# Fitting a minibinder to a roundworm lectin-domain protein

How does a helical binder grip a surface that mixes aromatic rings, small hydrophobic side chains and positive charges? It must bury nonpolar surface without crowding it, and give charged groups either partners or water. Our target is a C-type lectin domain-containing protein from Ascaridoidea, and our binder has 85 residues.

Target: MLRSIVVILVCAAFANAQRCPSGWFTSPISKNLCYNFTISRANFFLASDTCQQMNPRSSLATITNVFENAALRAFALNFDEKPLAWIGLNDVAENGEWIWLNGNQSVFKKWAPGYPKSEPNALCVAMNSITGLWVNKDCATRLPFFCSSDQFIYQDNFTTTTALRAKRVS

Starting binder: QRLSREEFRFRLFLLTLAFALEGAREDGMDVDELFDRLLENDDNEILLEEFLELFEENDDYPSDDRDFLRKVRAAYEEYKRRRGQ

Predicted complex (target, then binder):
């Protein structure tokens, strides 16, 4: 009974959880997303295309809450890079409306003080990985970038918890 | 020196939580609501308690994480005091 339940859960996680591919990471708090951080510099449009080349269902990262913003910020600190990185928020249509590339309707915002600026061509948004706050920049600027995809749904923080318990027992 | 895969995941969890706490306070989010959302998954509670214990007992963790650890511990203890409300 108990052993069968464990086998079912492991098989379900293996069969149902679309584990993040090599080079992608999950948020330990948000289970349904995989992220990538690319240190190679690209303008906003090339960065977006590069996300889709790595995974056709991915885009420049969408951020819908404080936990997602914190996870990307925390991950970027593991790299020796400049503080700005593209995210998927933009007003490329120049209609005064900031939208996510993947069409997400979240109104969550983390603008730095004094942002967004009303500068021509500052139609694309980057995160400052030191502060976690957002700035708009000319889309032609070459920056590192984040990708995100919900294709790789990982149901389970179980593996990390199990490793911690095994380490303590050992 | 590079972190093991598990150490990297634990450090990512710590920094994510510390930054989420900071960001939630900036947005006026209730600290109890932040922990309620975090702890919807029972594995996160276990991970948080194990993480805090492990790093508090280990004096060779990165010094930059010490301030984050204190902030997370203080907020978590405050949440636990209100948990029965």
């Amino acid at each position: 009974m108990l052993r069968s339940i464990v086998v079912i859960l492991v098989c379900a996680a293996f069969a149902n959880a679309q584990r993040c591919p090599s080079g992608w990471f999950t948020s330990p708090i948000s289970k349904n997303l995989c992220y990538n951080f690319t240190i190679s510099r690209a303008n906003f449009f090339l960065a977006s295309d590069t996300c889709q080349q790595m995974n056709p269902r991915s885009s420049l990262a969408t951020i819908t809450n404080v936990f997602e913003n914190a996870a990307l910020r925390a991950f970027a600190l593991n790299f020796d890079e400049k503080p700005l990185a593209w995210i998927g928020l933009n007003d490329v249509a120049e209609n005064g409306e900031w939208i996510w590339l993947n069409g997400n309707q979240s109104v969550f915002k983390k603008w730095a003080p004094g942002y967004p600026k009303s500068e021509p061509n500052a139609l694309c948004v980057a995160m400052n990985s030191i502060t976690g706050l957002w700035v708009n920049k000319d889309c032609a600027t070459r920056l590192p970038f984040f990708c995100s995809s919900d294709q790789f749904i990982y149901q389970d923080n179980f593996t990390t918890t199990t490793a911690l318990r095994a380490k303590r027992v050992s | 020196q590079r972190l093991s895969r598990e150490e990297f995941r634990f450090r990512l969890f710590l920094l994510t939580l510390a930054f989420a706490l900071e960001g939630a306070r900036e947005d006026g989010m209730d600290v109890d609501e932040l922990f309620d959302r975090l702890l919807e998954n029972d594995d996160n509670e276990i991970l948080l308690e194990e993480f805090l214990e492990l790093f508090e007992e280990n004096d060779d963790y990165p010094s930059d994480d010490r301030d984050f650890l204190r902030k997370v511990r203080a907020a978590y203890e405050e949440y636990k005091r209100r948990r029965g409300q």

Every structure and binding outcome here is computed, not measured. Substitutions are always in the binder, and each variant is compared with the working design, the best so far.

## Helix 1 and the central face

Problem: Binder Thr16 rests on target Ile29, Ala70 and Ala71, and binder Ala20 on target Phe67. After p.Thr16Met + p.Ala20Leu, is binding more or less avid?

Solution: Far less avid, the prediction says. No reliable binding arrangement emerges. The longer side chains may crowd a close fit, though neither can be blamed individually.

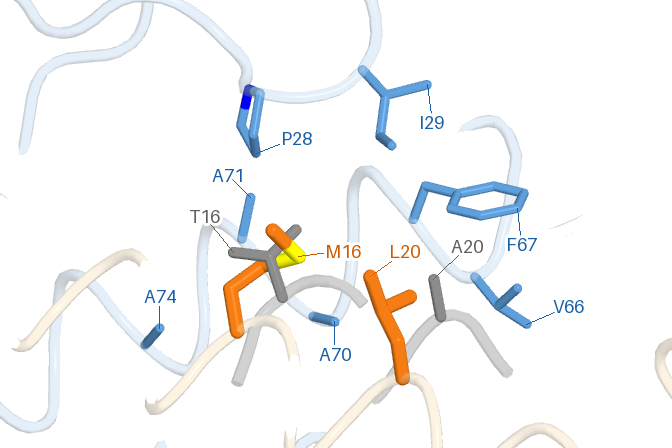
The p.Thr16Met + p.Ala20Leu site near target Ile29, Phe67 and Ala70, with old side chains gray, new ones orange and target residues blue. The close-ups each come from a single predicted structure, whose polar contacts are dashed; a bond that most other predictions lack is treated as absent in the text.

Problem: Binder Glu22 forms a salt bridge with target Arg73. Does p.Glu22Arg make a better binder?

Solution: No, a far worse one is predicted. Arg22 sits near Arg73, probably turning attraction into repulsion, and some contacts elsewhere disappear.

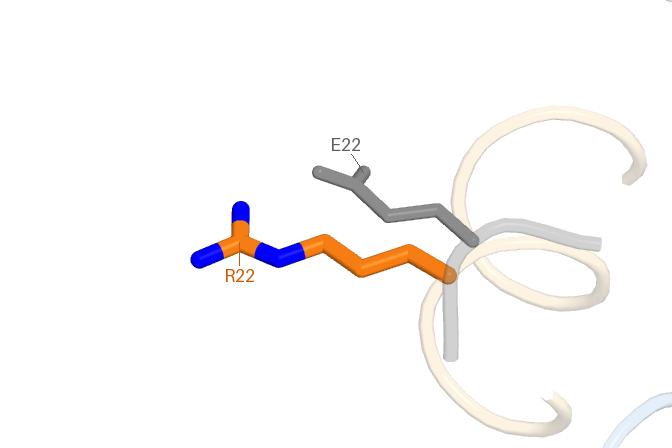
The p.Glu22Arg site, with no target residue near enough to draw.

Problem: Return to binder Ala20, against target Phe67. Does p.Ala20Ile alone hold the target more firmly?

Solution: No, much less firmly in the model, which again cannot place the binder confidently. The gap apparently cannot accept a bulky, branched side chain.

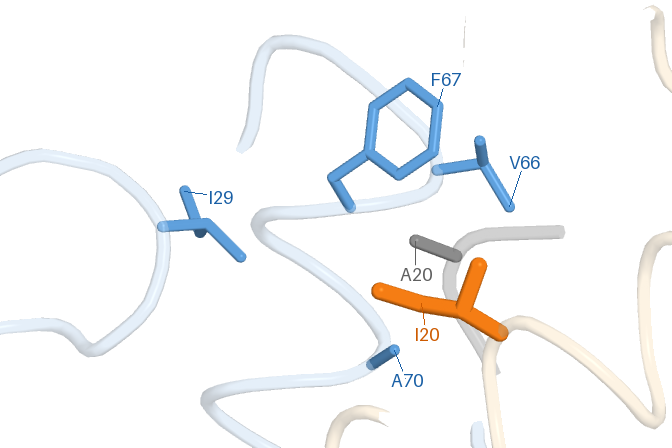
The p.Ala20Ile site with target Val66, Phe67 and Ala70.

Problem: Binder Leu12 lies against target Pro28, Ala74 and Phe75. Does p.Leu12Trp improve binding, or is it a liability?

Solution: It improves predicted binding and joins the working design. Trp12 keeps those partners, adds target Phe25, Thr26 and Tyr35, and hydrogen-bonds to the target backbone at Ala71. Its broad ring likely fills spare room while offering an NH donor that leucine lacks.

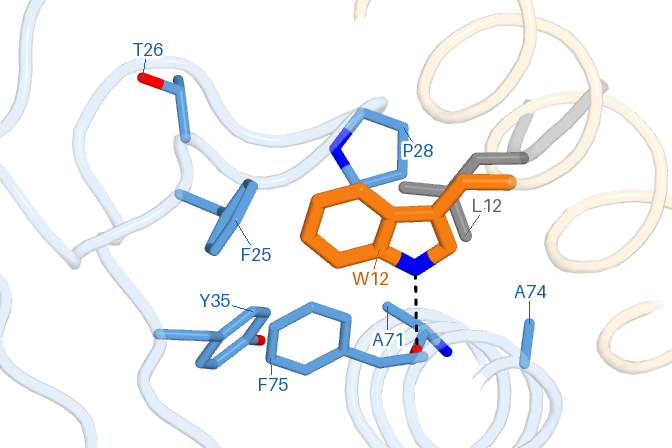
The p.Leu12Trp site with target Phe25, Pro28, Tyr35, Ala71 and Phe75.

Problem: Binder Leu17 grazes target Ile29, and the backbone of binder Gly23 hydrogen-bonds to target Lys110. Does p.Leu17Val + p.Gly23Asp make the binder stick better?

Solution: Yes, predicted binding improves, and both are kept. Val17 remains marginal, while Asp23 meets target Val66 and forms a salt bridge with Lys110. That charge pair is a plausible cause, but neither substitution is tested alone.

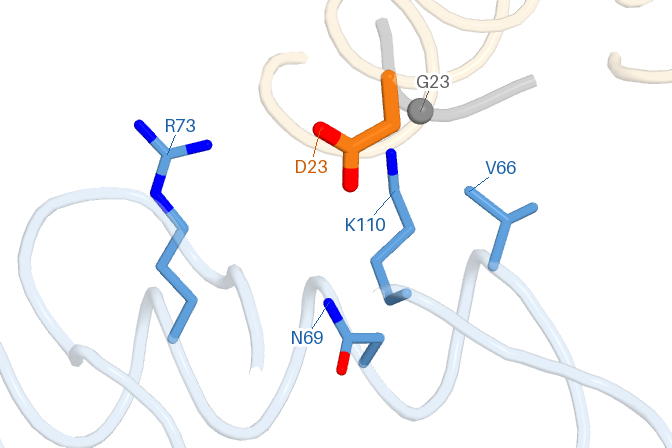
The p.Gly23Asp site with target Val66, Asn69, Arg73 and Lys110.

Problem: Binder Leu15 now only brushes target Ala74. Might p.Leu15His bind more poorly?

Solution: No, similar binding is expected, and Leu15 stays. His15 leans on target Leu77, suggesting a tolerant edge position.

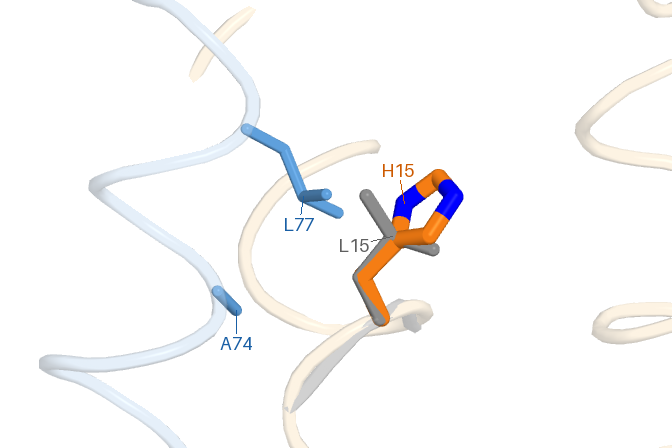
The p.Leu15His site with target Ala74 and Leu77.

Problem: Binder Ala20 now contacts target Val66 and Phe67, while binder Asn41 skims target Ile29. Is binding more or less avid after p.Ala20Asn + p.Asn41Ser?

Solution: Far less avid, by prediction. Ser41 just reaches target Lys31. Asn20 keeps Phe67 and hydrogen-bonds to Val66's backbone, but binder Asp23 loses packing against Val66 and Lys110. Crowding would fit every enlargement at position 20, although Ser41 may contribute.

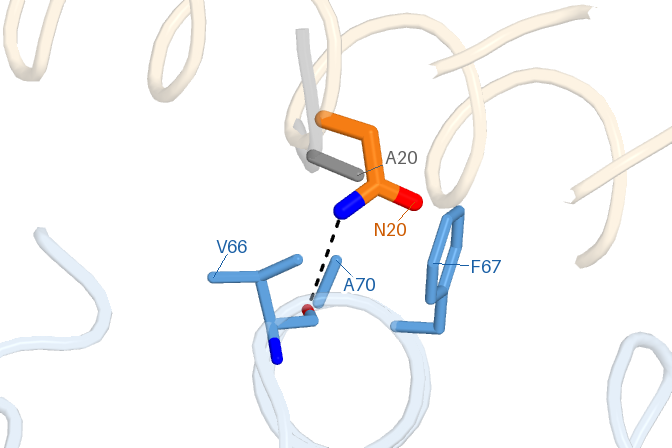
The p.Ala20Asn site with target Val66, Phe67 and Ala70.

Problem: Binder Phe10 covers target Val10 and Phe14, and binder Phe13 covers target Pro28 and Ile29. Does p.Phe10Tyr + p.Phe13His make a better binder?

Solution: No, a worse one is predicted. The binder shifts, Tyr10 only grazes target Ile8 and Leu9, and His13 retains just Pro28. These more polar rings may suit greasy surfaces poorly, though their effects cannot be separated.

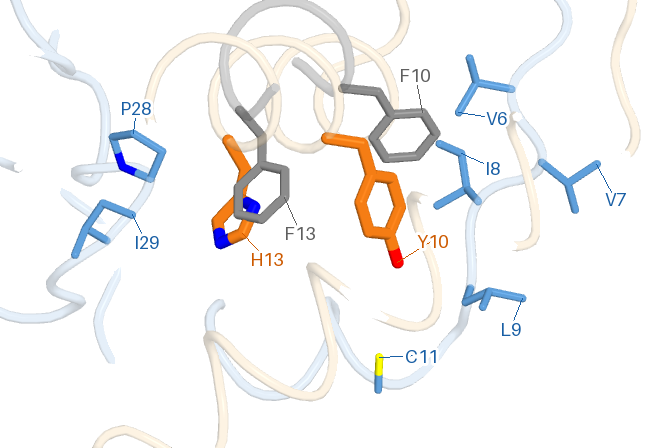
The p.Phe10Tyr + p.Phe13His sites with target Ile8, Leu9, Pro28 and Ile29.

## The periphery and the target's N-terminal helix

Problem: Leu54, in binder helix 3, rests on target Arg3. Does p.Leu54Val hold the target more firmly?

Solution: No, about as firmly in the model, so Leu54 stays. Val54 meets target Val6 instead, perhaps trading one modest contact for another.

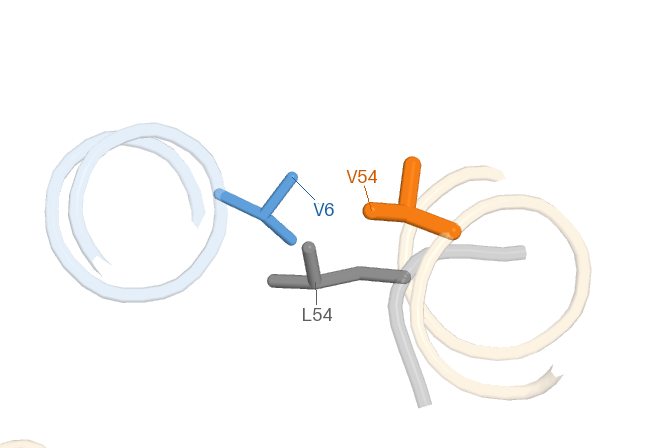
The p.Leu54Val site with target Val6.

Problem: Glu7, in binder helix 1, has no lasting target partner. Is p.Glu7Arg an improvement or a liability?

Solution: Neither; it is predicted to be neutral and is not kept. Arg7 also finds no partner, which may explain why this charge reversal is tolerated.

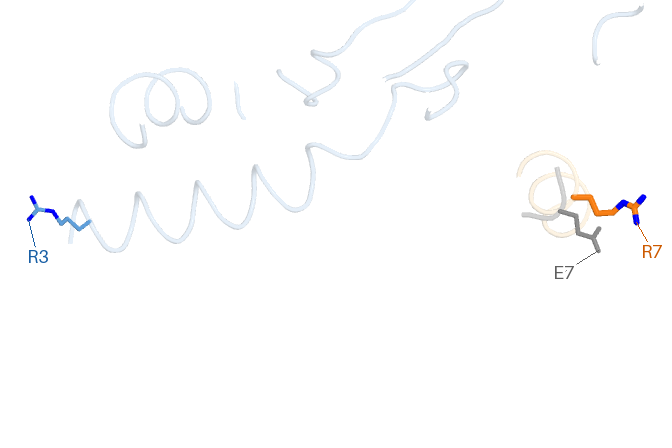
The p.Glu7Arg site with target Arg3.

Problem: Binder Arg11 lightly touches target Asn78, and binder Asp27 forms a salt bridge with target Lys110. Does p.Arg11Gln + p.Asp27Glu make the binder stick better?

Solution: No, predicted binding worsens. Gln11 has no stable contact, while Glu27 preserves the bridge. These small changes do not clearly explain the loss.

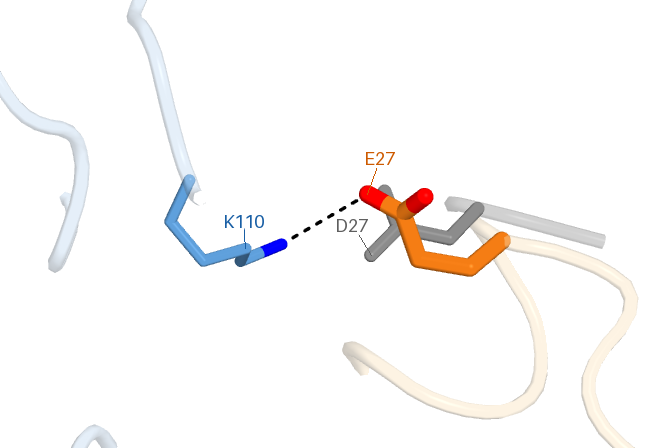
The p.Asp27Glu site with target Lys110.

Problem: Leu47, in binder helix 3, lies on target Val10 and Phe14. Might p.Leu47Phe bind more poorly?

Solution: No, similar binding is expected, and Leu47 stays. Phe47 makes no lasting target contact, so leucine's packing here seems dispensable.

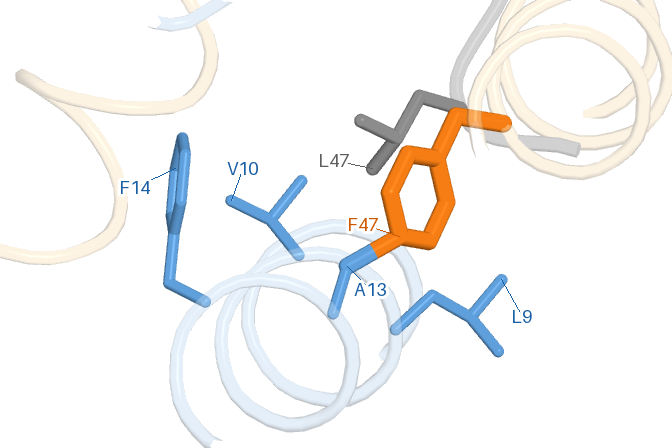
The p.Leu47Phe site with target Leu9, Val10, Ala13 and Phe14.

Problem: Arg70, in binder helix 4, has no regular contact with the target. After p.Arg70Leu, is binding more or less avid?

Solution: More avid, the prediction says, and Leu70 joins the working design. It has no target partner either, but binder Asp43 and Ile46 gain target Ala13, and binder Glu50 gains target Leu9. The effect is presumably indirect, perhaps through how the binder's helices settle together.

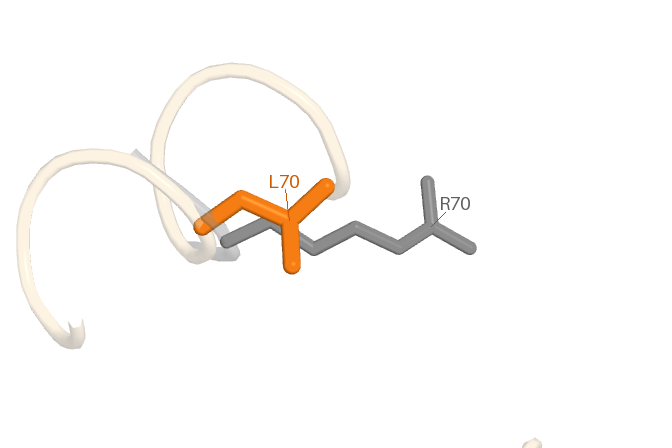
The p.Arg70Leu site, with no target residue near enough to draw.

## Around the target's Phe25–Lys31 loop

Problem: Asn41, in a binder loop, skims target Ile29 and Lys31. Does p.Asn41Asp make a better binder?

Solution: No, the prediction hardly changes, so Asn41 stays. Asp41 forms a salt bridge with Lys31, but such pairing may barely repay the cost of displacing water.

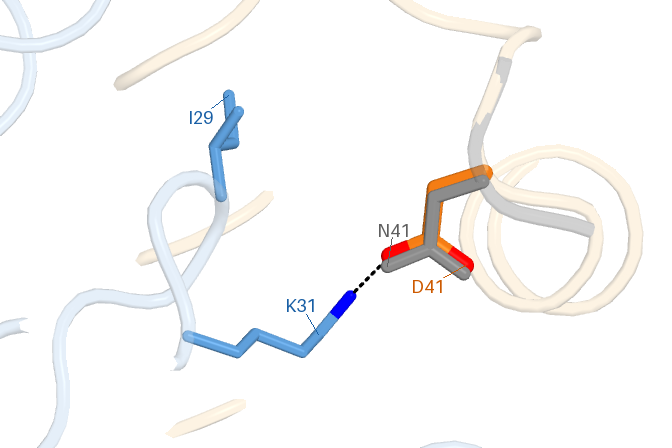
The p.Asn41Asp site with target Ile29 and Lys31.

Problem: Leu38, in binder helix 2, contacts target Ile29 and Phe67. Does p.Leu38Trp hold the target more firmly?

Solution: No, much less firmly in the model. Trp38 keeps both partners, but the binder shifts, Phe13 loses target Ile29, and Asp23 loses its bridge to target Lys110. The large ring probably levers the binder out of position.

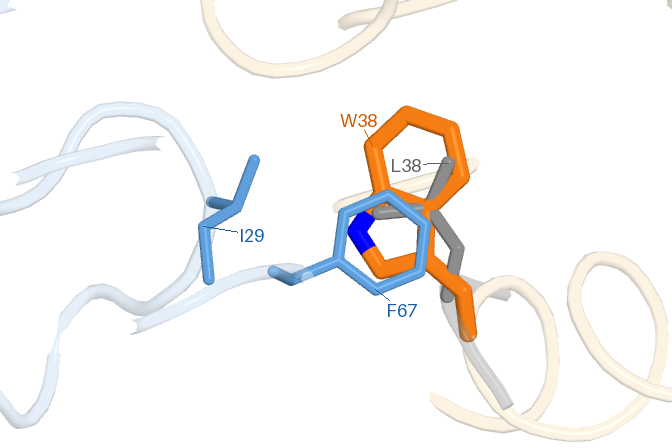
The p.Leu38Trp site with target Ile29 and Phe67.

Problem: Asn44, in binder helix 3, brushes target Pro28, Ile29 and Lys31. Is p.Asn44Leu an improvement or a liability?

Solution: A predicted liability. Leu44 settles against target Phe14 and Ile29, while binder Ile46 loses target Ala13 and binder Asp60 loses its bridge to target Arg3. The local gain may come at the expense of the wider fit.

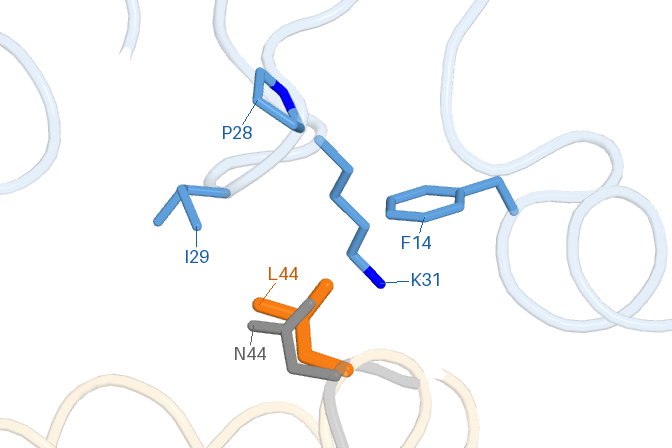
The p.Asn44Leu site with target Phe14, Pro28, Ile29 and Lys31.

Problem: Binder Phe8 nestles against target Phe25, Phe75 and Asn78, and binder Leu38 against target Ile29 and Phe67. Does p.Phe8Tyr + p.Leu38Phe make the binder stick better?

Solution: No, predicted binding worsens. Tyr8 keeps only a slight touch on Asn78, while Phe38 retains leucine's partners. Lost aromatic packing or renewed crowding at position 38 could each be responsible.

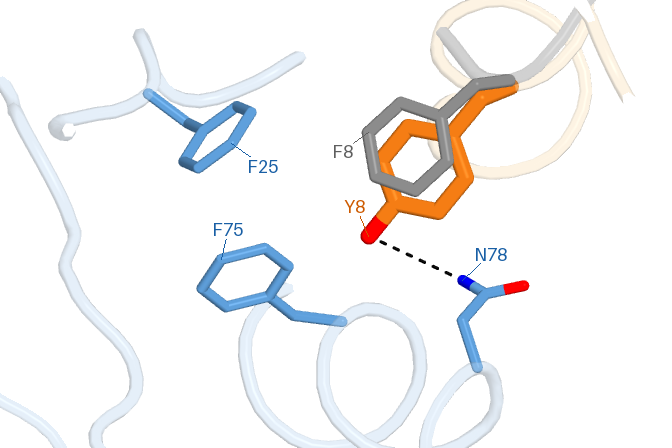
The p.Phe8Tyr site with target Phe25, Phe75 and Asn78.

## What the target wants

The best design carries p.Leu12Trp + p.Leu17Val + p.Gly23Asp + p.Arg70Leu. It is predicted to bind far better than the starting binder, with a confidently modelled interface.

Final binder: QRLSREEFRFRWFLLTVAFALEDAREDGMDVDELFDRLLENDDNEILLEEFLELFEENDDYPSDDRDFLLKVRAAYEEYKRRRGQ

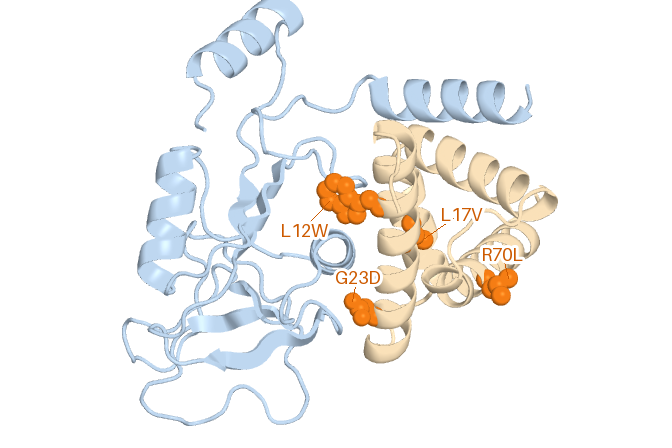
The final complex, with the target pale blue, the binder pale orange and substituted side chains as orange spheres.

The predictions favor an interface carried by binder helix 1. Tryptophan at position 12 fills the patch around target Phe25, Tyr35 and Phe75, and a small alanine at 20 fits against target Val66 and Phe67. Phenylalanines at 8, 10 and 13 and threonine at 16 are worth retaining, though they were changed only in paired substitutions. Binder Phe19 also packs here but is untested.

Acidic side chains at binder positions 22, 23 and 27 complement target Arg73 and Lys110. Beyond helix 1, the models prefer leucine at 38, asparagine at 44 and, apparently indirectly, leucine at 70. They argue against added bulk at 20, an aromatic ring at 38 and positive charge at 22.